# Fitting an antibody to a PadR family regulator

The surface covered by this antibody Fv was part helix and part loop. It belonged to a PadR family transcriptional regulator from Halomicroarcula, and it offered a mix of aromatic, aliphatic and charged side chains, including a loop with an aspartate and an arginine side by side.

Target sequence: MTTWHECSGFQRDLLQAIAALTTRDEAPYGLGLKTYLEDHYDDPINHSRMYQNLDKLVEAGLITREPLNDRTNAYRLTEDGWSLLHRHVGDLTDIFHEGATNTRECNR

Starting antibody: VH: EVQLVESGGGLVQPGGSLRLSCAASGFTLSEYAMDWVRQAPGKGLEWVADVSKGFTKMIYNQRFKGRFTLSVDRSKNTLYLQMNSLRAEDTAVYYCARANRYEGDIEYWGQGTLVTVSS VL: DIQMTQSPSSLSASVGDRVTITCKASQDIKGLLAWYQQKPGKAPKLLIYSADELQTGVPSRFSGSGSGTDFTLTISSLQPEDFATYYCQQRYSSPVTFGQGTKVEIK

Folding the sequences together gives this model.
């Protein structure tokens, strides 16, 4: 089982970008992913770094590569990729519930 | 070392045929999209056709549909352009080119082979 | 087909000048634009891909910018070897199309 913490921060960002574009019915092609992340972050994204990490995520079975056209690939989350993101959301939700519970308990 | 060497150009009569060759070395053809692009004397660049990675799809400029055909010989790592029913306006330098791996932008060009269609 | 229109068609400049060439697409090409340099009797050479990414081995005086339909190639300080014809090209949709070219000549 690949865990959230086994992914680098940039790999986590790529997984989330692929999910975001997919949810918007936009094809997650490389330049589209780069543009998405650069709109949300201050720093420019290195082209080679992005593709090397996309390759690693394909090798890890978290995303697949499919042709968008004869020249350009789109990237899709696998079932494992979606599960990894959903698990992370669950972990965050649990943390927020613990905070609310702890606050109430401390008042008592 | 990446190299693309075109050959097969020359003088041909209208209505004739030529087969252009693009011998690739330093890489495996199937890992890249490959293009033919032409340039008539004193004119701009015009895309002719390409073959996708893995040789799964061949796409032609509609202007040349039915007259030009791509084929590949994996054992020779060579891309071919068969040109039939040639016309004077097909006179051009024909370039073989390799697209880059991820983006698909044309990045490596051969030196071209001249095709002259004249009586 | 996506039409690519370059401006100007030609220009004269001196060594050291800043040169700007524009390319306009007939529709949004999602930044999938490249710039090529071609010298007489030679094959085109890739300078810029994906609108603003510098190809390996290309001098840093070349830069690209733009998005949507409007794109710019800039040469910050023109060198003698930069006198050439420049083409933009889109790869968003088949057929791949090139601009008509911009010839940069010695003043």
């Amino acid at each position: 089982m690949t865990t959230w913490h086994e992914c680098s921060g940039f790999q986590r960002d790529l997984l989330q970008a692929i999910a975001a574009l997919t949810t918007r019915d936009e094809a997650p092609y490389g330049l589209g992913l780069k543009t998405y992340l650069e709109d949300h972050y201050d720093d420019p994204i290195n082209h080679s770094r992005m593709y090397q990490n996309l390759d690693k995520l394909v090798e890890a079975g978290l995303i697949t590569r499919e042709p968008l056209n004869d020249r350009t690939n789109a990237y899709r989350l696998t079932e494992d990729g979606w599960s990894l993101l959903h698990r992370h959301v669950g972990d965050l939700t649990d943390i927020f519930h613990e905070g609310a519970t702890n606050t109430r308990e401390c008042n008592r | 070392e990446v190299q693309l060497v075109e050959s097969g150009g020359g003088l041909v009569q209208p209505g004739g045929s030529l087969r252009l060759s693009c011998a690739a070395s330093g890489f495996t053809l199937s890992e890249y999209a490959m293009d033919w692009v032409r340039q008539a004397p004193g004119k701009g660049l015009e895309w002719v056709a390409d073959v996708s990675k893995g040789f799964t799809k061949m796409i032609y400029n509609q202007r040349f549909k039915g007259r030009f055909t791509l084929s590949v010989d994996r054992s020779k790592n060579t891309l071919y352009l068969q040109m039939n029913s040639l016309r004077a306006e097909d006179t051009a330098v024909y370039y073989c080119a390799r697209a880059n791996r991820y983006e698909g932008d044309i990045e490596y060009w051969g030196q071209g082979t001249l095709v002259t269609v004249s009586s | 087909d996506i039409q690519m229109t370059q401006s100007p068609s030609s220009l004269s400049a001196s060594v050291g000048d800043r040169v700007t060439i524009t390319c306009k697409a007939s529709q949004d090409i999602k930044g999938l634009l490249a710039w090529y340099q071609q010298k007489p009797g030679k094959a085109p050479k890739l300078l810029i891909y994906s609108a603003d990414e510098l190809q390996t081995g290309v001098p840093s005086r070349f830069s690209g910018s733009g998005s949507g339909t409007d794109f710019t190639l800039t040469i910050s300080s023109l060198q003698p070897e930069d006198f050439a014809t420049y083409y933009c090209q889109q790869r968003y949709s088949s057929p791949v199309t090139f601009g008509q070219g911009t010839k940069v000549e010695i003043k």

All structures and binding effects described here were computed, not measured. Antibody residues are labelled VH or VL and numbered sequentially along each chain.

In the starting model, VH Asp35 and Asp50 formed salt bridges with target Arg71, while VH Ser52 and Ile59 rested against target Asp70. VH Tyr102 and Glu103 met the helical surface around target Tyr51, and VL reached target Tyr29, Leu31, Lys34, His47 and Thr72. Each mutant was built on and compared with the best design so far, called the reference.

## 1. VH S52K

The complex with VH S52K was predicted to be far looser than with the starting reference. Ser52, in CDR-H2, had rested against target Asp70, but the lysine mutant could not be placed reliably. Although a positive charge looks attractive beside an aspartate, the long side chain may have lacked room.

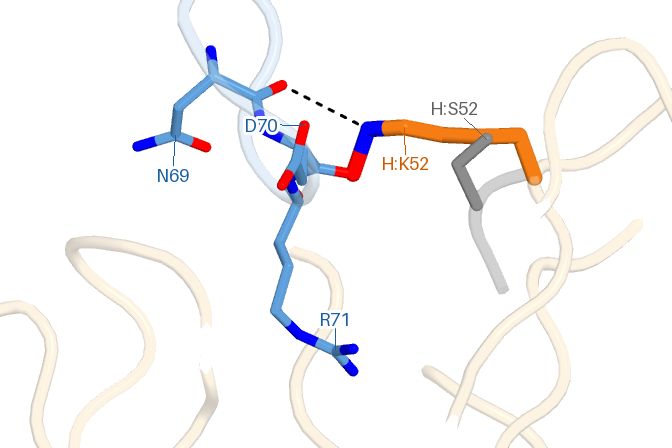
VH S52K near target Asn69, Asp70 and Arg71, with the old side chain gray, the new one orange and target residues blue. Only one of the repeated predictions is pictured each time, with dashes for its possible hydrogen bonds; the text goes by what most predictions agree on, which may be fewer bonds.

## 2. VL S50Y

The VL S50Y mutant was expected to associate less readily than the reference. The small CDR-L2 serine had sat against target Leu31, and no dependable bound arrangement emerged with tyrosine. An aromatic ring can pair well with leucine, but here it was possibly too bulky.

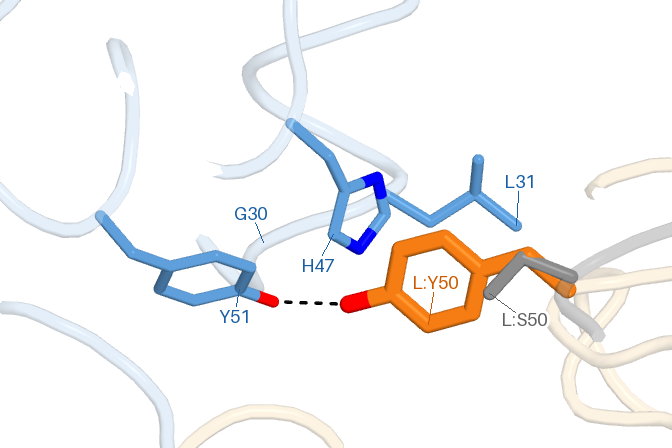
VL S50Y with target Gly30, Leu31, His47 and Tyr51.

## 3. VL Y49D

For predicted binding, VL Y49D was detrimental. This framework tyrosine had leaned on target His47, whereas the aspartate mutant's position was uncertain. A short, charged side chain probably could not replace the ring's broad contact surface.

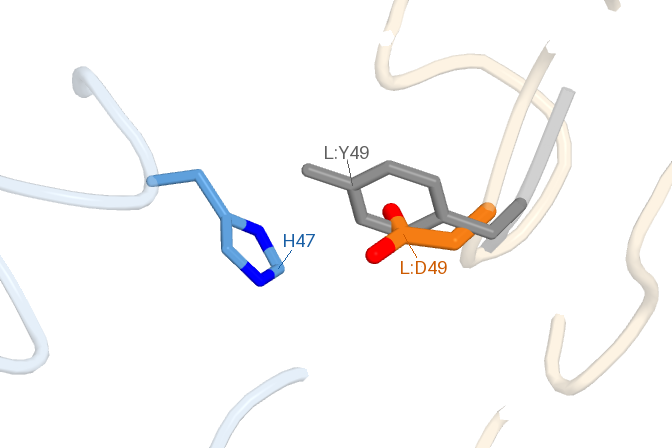
VL Y49D beside target His47.

## 4. VH S52G

VH S52G versus the reference: the two were predicted to bind about equally, so serine stayed. Glycine only grazed target Asp70, where serine had made fuller contact, suggesting that this contact contributed little.

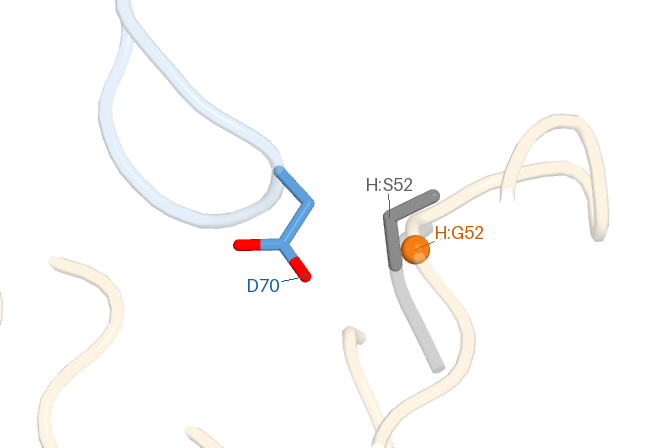
VH S52G beside target Asp70.

## 5. VL R91Y

The complex bearing VL R91Y was computed to be tighter, and this mutant became the reference. In CDR-L3, Arg91 had hydrogen-bonded to target Thr72 while lying against target Arg71. Tyrosine only brushed target Asn69 and Arg71, and a backbone hydrogen bond appeared between VL Lys30 and target Tyr29. Removing a positive charge from beside another may have outweighed the lost contacts.

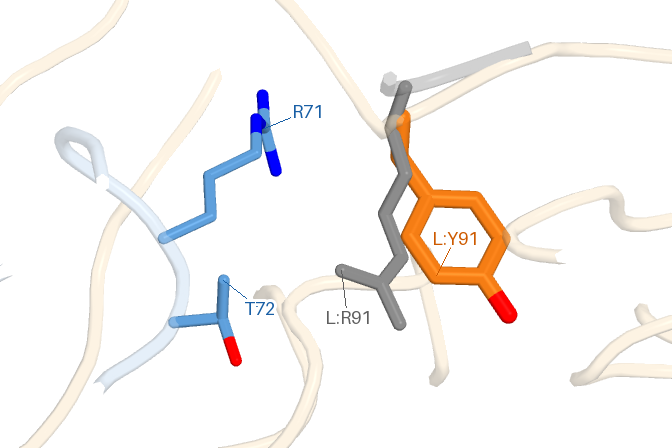
VL R91Y with target Arg71 and Thr72.

## 6. VL L32E

With VL L32E, the antibody was predicted to associate far less readily than the reference. Leu32, in CDR-L1, had nestled against target Tyr29, and the glutamate mutant had no trustworthy placement. The likely problem was trading a hydrophobic partner for a carboxylate, which is costly to shield from water.

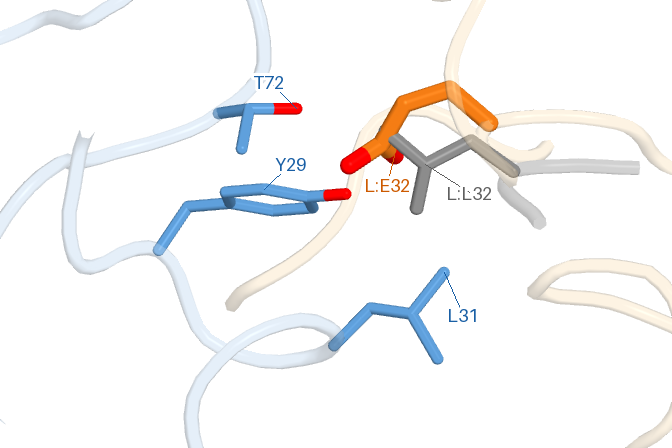
VL L32E with target Tyr29, Leu31 and Thr72.

## 7. VH S52N

VH S52N was about neutral for modelled binding and was not kept. In the current reference, serine made only glancing contact with target Asp70, and asparagine did the same. Its amide apparently found nothing useful to add.

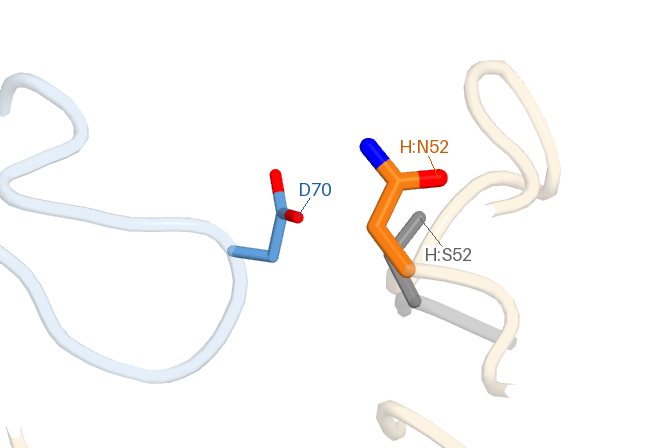
VH S52N beside target Asp70.

## 8. VH A33V

Set against the reference, VH A33V was predicted to bind more tightly, and it was carried forward. The CDR-H1 alanine had hardly reached target Asp70, whereas valine settled against target Arg71. Arginine offers a hydrocarbon stem as well as a charged tip, and valine's extra methyl groups plausibly filled space beside that side chain.

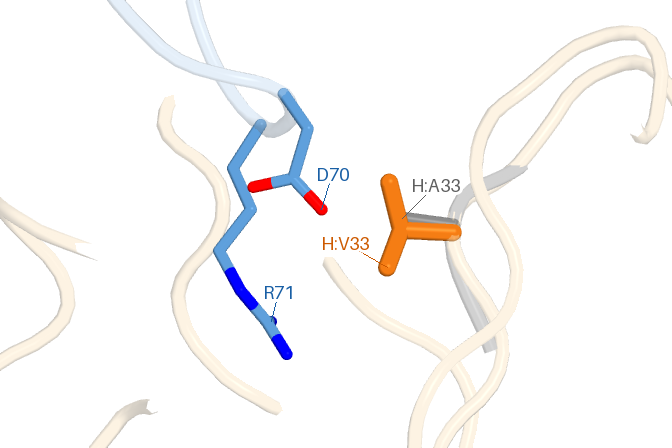
VH A33V with target Asp70 and Arg71.

## 9. VH D50N + VL I29V + VL S93I

The complex with VH D50N + VL I29V + VL S93I was predicted to be tighter, and all three mutations entered the reference. VH Asp50, in CDR-H2, had formed a salt bridge with target Arg71 but sat close to the like charge of target Asp70. Asparagine gave up the bridge and hydrogen-bonded to that aspartate instead.

VL position 29 had no steady target contact before or after, and VL position 93 lost a faint touch on target Asn69. Relief of charge repulsion was a tempting explanation, but this mutant could not assign credit to any one mutation.

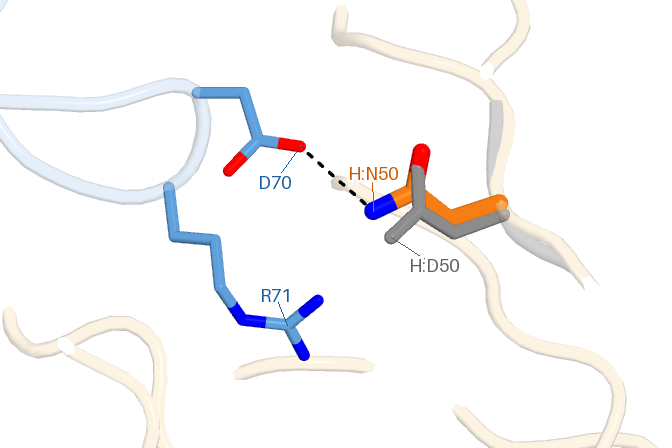
VH D50N with target Asp70 and Arg71.

## 10. VL S94N

The VL S94N mutant was modelled as associating less readily than the reference. Both serine and asparagine hydrogen-bonded to target Asp70 from CDR-L3. Elsewhere, a backbone hydrogen bond to target Thr72 passed from VH Tyr102 to VH Glu103. This seemingly even exchange did not explain the result.

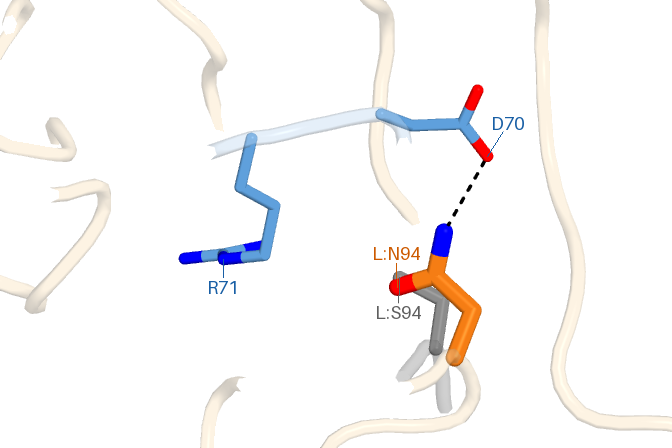
VL S94N with target Asp70 and Arg71.

## 11. VL G31D

For computed binding, VL G31D was strongly detrimental. Aspartate pressed against target Leu31, which the CDR-L1 glycine had only skimmed. However, target Tyr29 lost both its backbone hydrogen bond with VL Lys30 and its packing with VL Leu32, and the backbone bond between VH Tyr102 and target Thr72 also disappeared. Adding a charged side chain beside a leucine may have displaced the antibody loop.

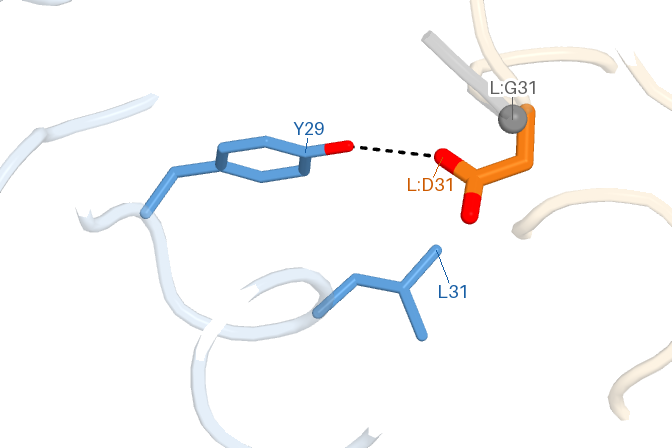
VL G31D with target Tyr29 and Leu31.

## 12. VH N50D

VH N50D versus the reference came out about even in predicted binding, so asparagine stayed. This reversion exchanged the hydrogen bond to target Asp70 for the earlier salt bridge with target Arg71, along with the neighbouring like charge. The two arrangements seemed to be worth about the same. The gain in mutant 9 may therefore have owed more to its VL mutations, though their contacts did not show how.

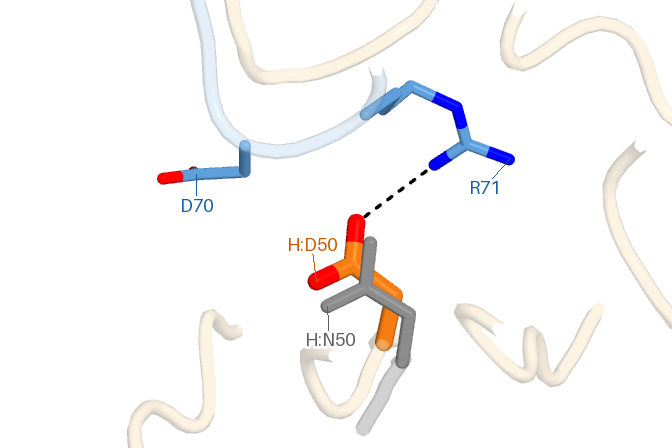
VH N50D with target Asp70 and Arg71.

## 13. VH G104L + VL Y49S + VL Y92H

The complex bearing VH G104L + VL Y49S + VL Y92H was expected to be far looser than with the reference. In CDR-H3, leucine kept glycine's backbone hydrogen bond to target Arg71 and added packing against it. VL Ser49 lost tyrosine's contact with target His47. VL His92 kept a backbone bond to target Asn69 and added hydrogen bonding to target Thr72, while VL Tyr91 gained a backbone bond to target Arg71.

Meanwhile, target Arg71 lost its packing with VH Val33 and its salt bridge with VH Asp35, and target Asp70 lost its bond with VH Asn50. The target loop may have been pushed out of its seat, but the three mutations could not be blamed individually.

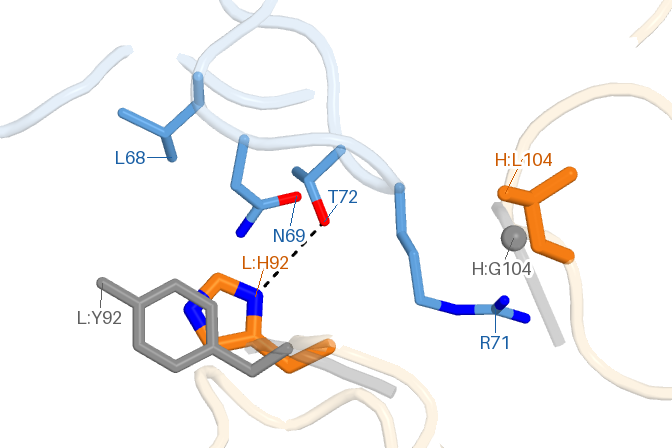
VL Y92H and VH G104L with target Leu68, Asn69, Arg71 and Thr72.

## 14. VH G104E

The VH G104E mutant was predicted to associate less readily than the reference. Glutamate kept the backbone bond to target Arg71 and added both packing and a salt bridge there. VL Tyr92 also gained contacts with target Thr72, as did VL Ile93 with target Asn69.

Yet VH Val33 again parted from target Arg71, and VH Asn50 from target Asp70, while VH Tyr102 lost its backbone bond to target Thr72. The losses shared with the leucine-bearing mutant suggested that a sizeable side chain here disturbed the surrounding fit, even with a complementary charge.

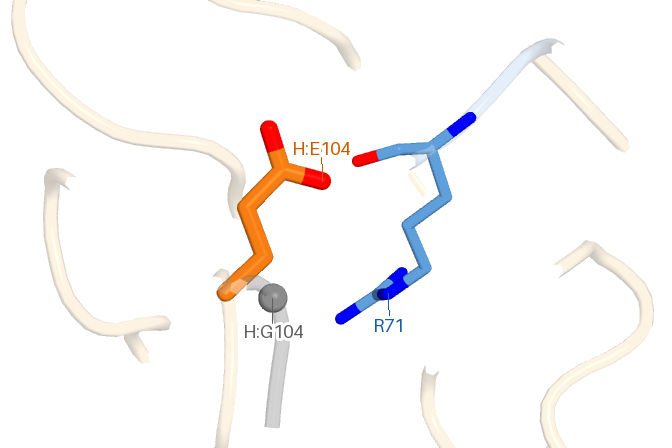
VH G104E beside target Arg71.

## 15. VL Y92H

On its own, VL Y92H was detrimental to predicted binding. Tyrosine and histidine made the same backbone hydrogen bond from CDR-L3 to target Asn69, so the contacts left the difference unexplained. This mutation may have contributed to the larger loss in mutant 13.

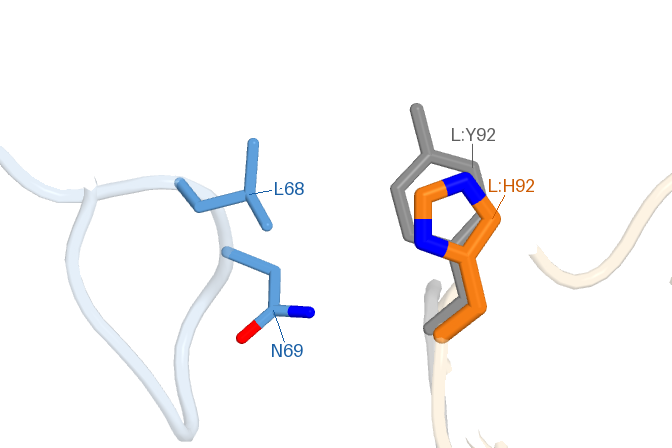
VL Y92H with target Leu68 and Asn69.

## The final design

The best design was mutant 9, carrying VH A33V + VH D50N + VL I29V + VL R91Y + VL S93I. It was predicted to bind far better than the starting antibody, and its interface was modelled with confidence.

Final sequence: VH: EVQLVESGGGLVQPGGSLRLSCAASGFTLSEYVMDWVRQAPGKGLEWVANVSKGFTKMIYNQRFKGRFTLSVDRSKNTLYLQMNSLRAEDTAVYYCARANRYEGDIEYWGQGTLVTVSS VL: DIQMTQSPSSLSASVGDRVTITCKASQDVKGLLAWYQQKPGKAPKLLIYSADELQTGVPSRFSGSGSGTDFTLTISSLQPEDFATYYCQQYYISPVTFGQGTKVEIK

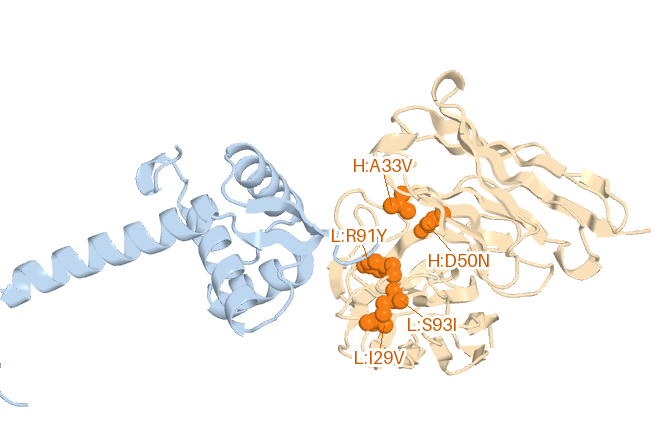
The whole final complex, with the target pale blue, the antibody pale orange and side chains that differ from the start as orange spheres.

## What this target wanted from a binder

The predictions favored a close but uncrowded fit around the target loop from Asn69 to Thr72. Target Arg71 was held by an acid at VH Asp35, compact hydrophobic side chains at VH Val33 and VL Val96, and the backbone of VH Gly104. Target Asp70 met VH Ile59 and the small polar groups of VH Asn50 and VL Ser94, although aspartate served about equally at VH position 50. At VL position 91, neutral tyrosine was preferred to arginine, and at VL position 92, tyrosine to histidine.

Beyond that loop, the favored design paired hydrophobic VL Leu32 with target Tyr29, aromatic VL Tyr49 with target His47, and acidic VL Glu53 with target Lys34. VH Tyr102 and Glu103 supplied packing and hydrogen bonds across target His47, Tyr51 and Asp55.

The predictions argued against acids at VL positions 31, 32 and 49, and for keeping VL positions 50 and 94 and VH positions 52 and 104 small. A new contact, even a salt bridge, tended to be a poor trade when it displaced the existing hold on target Tyr29, Asp70 or Arg71.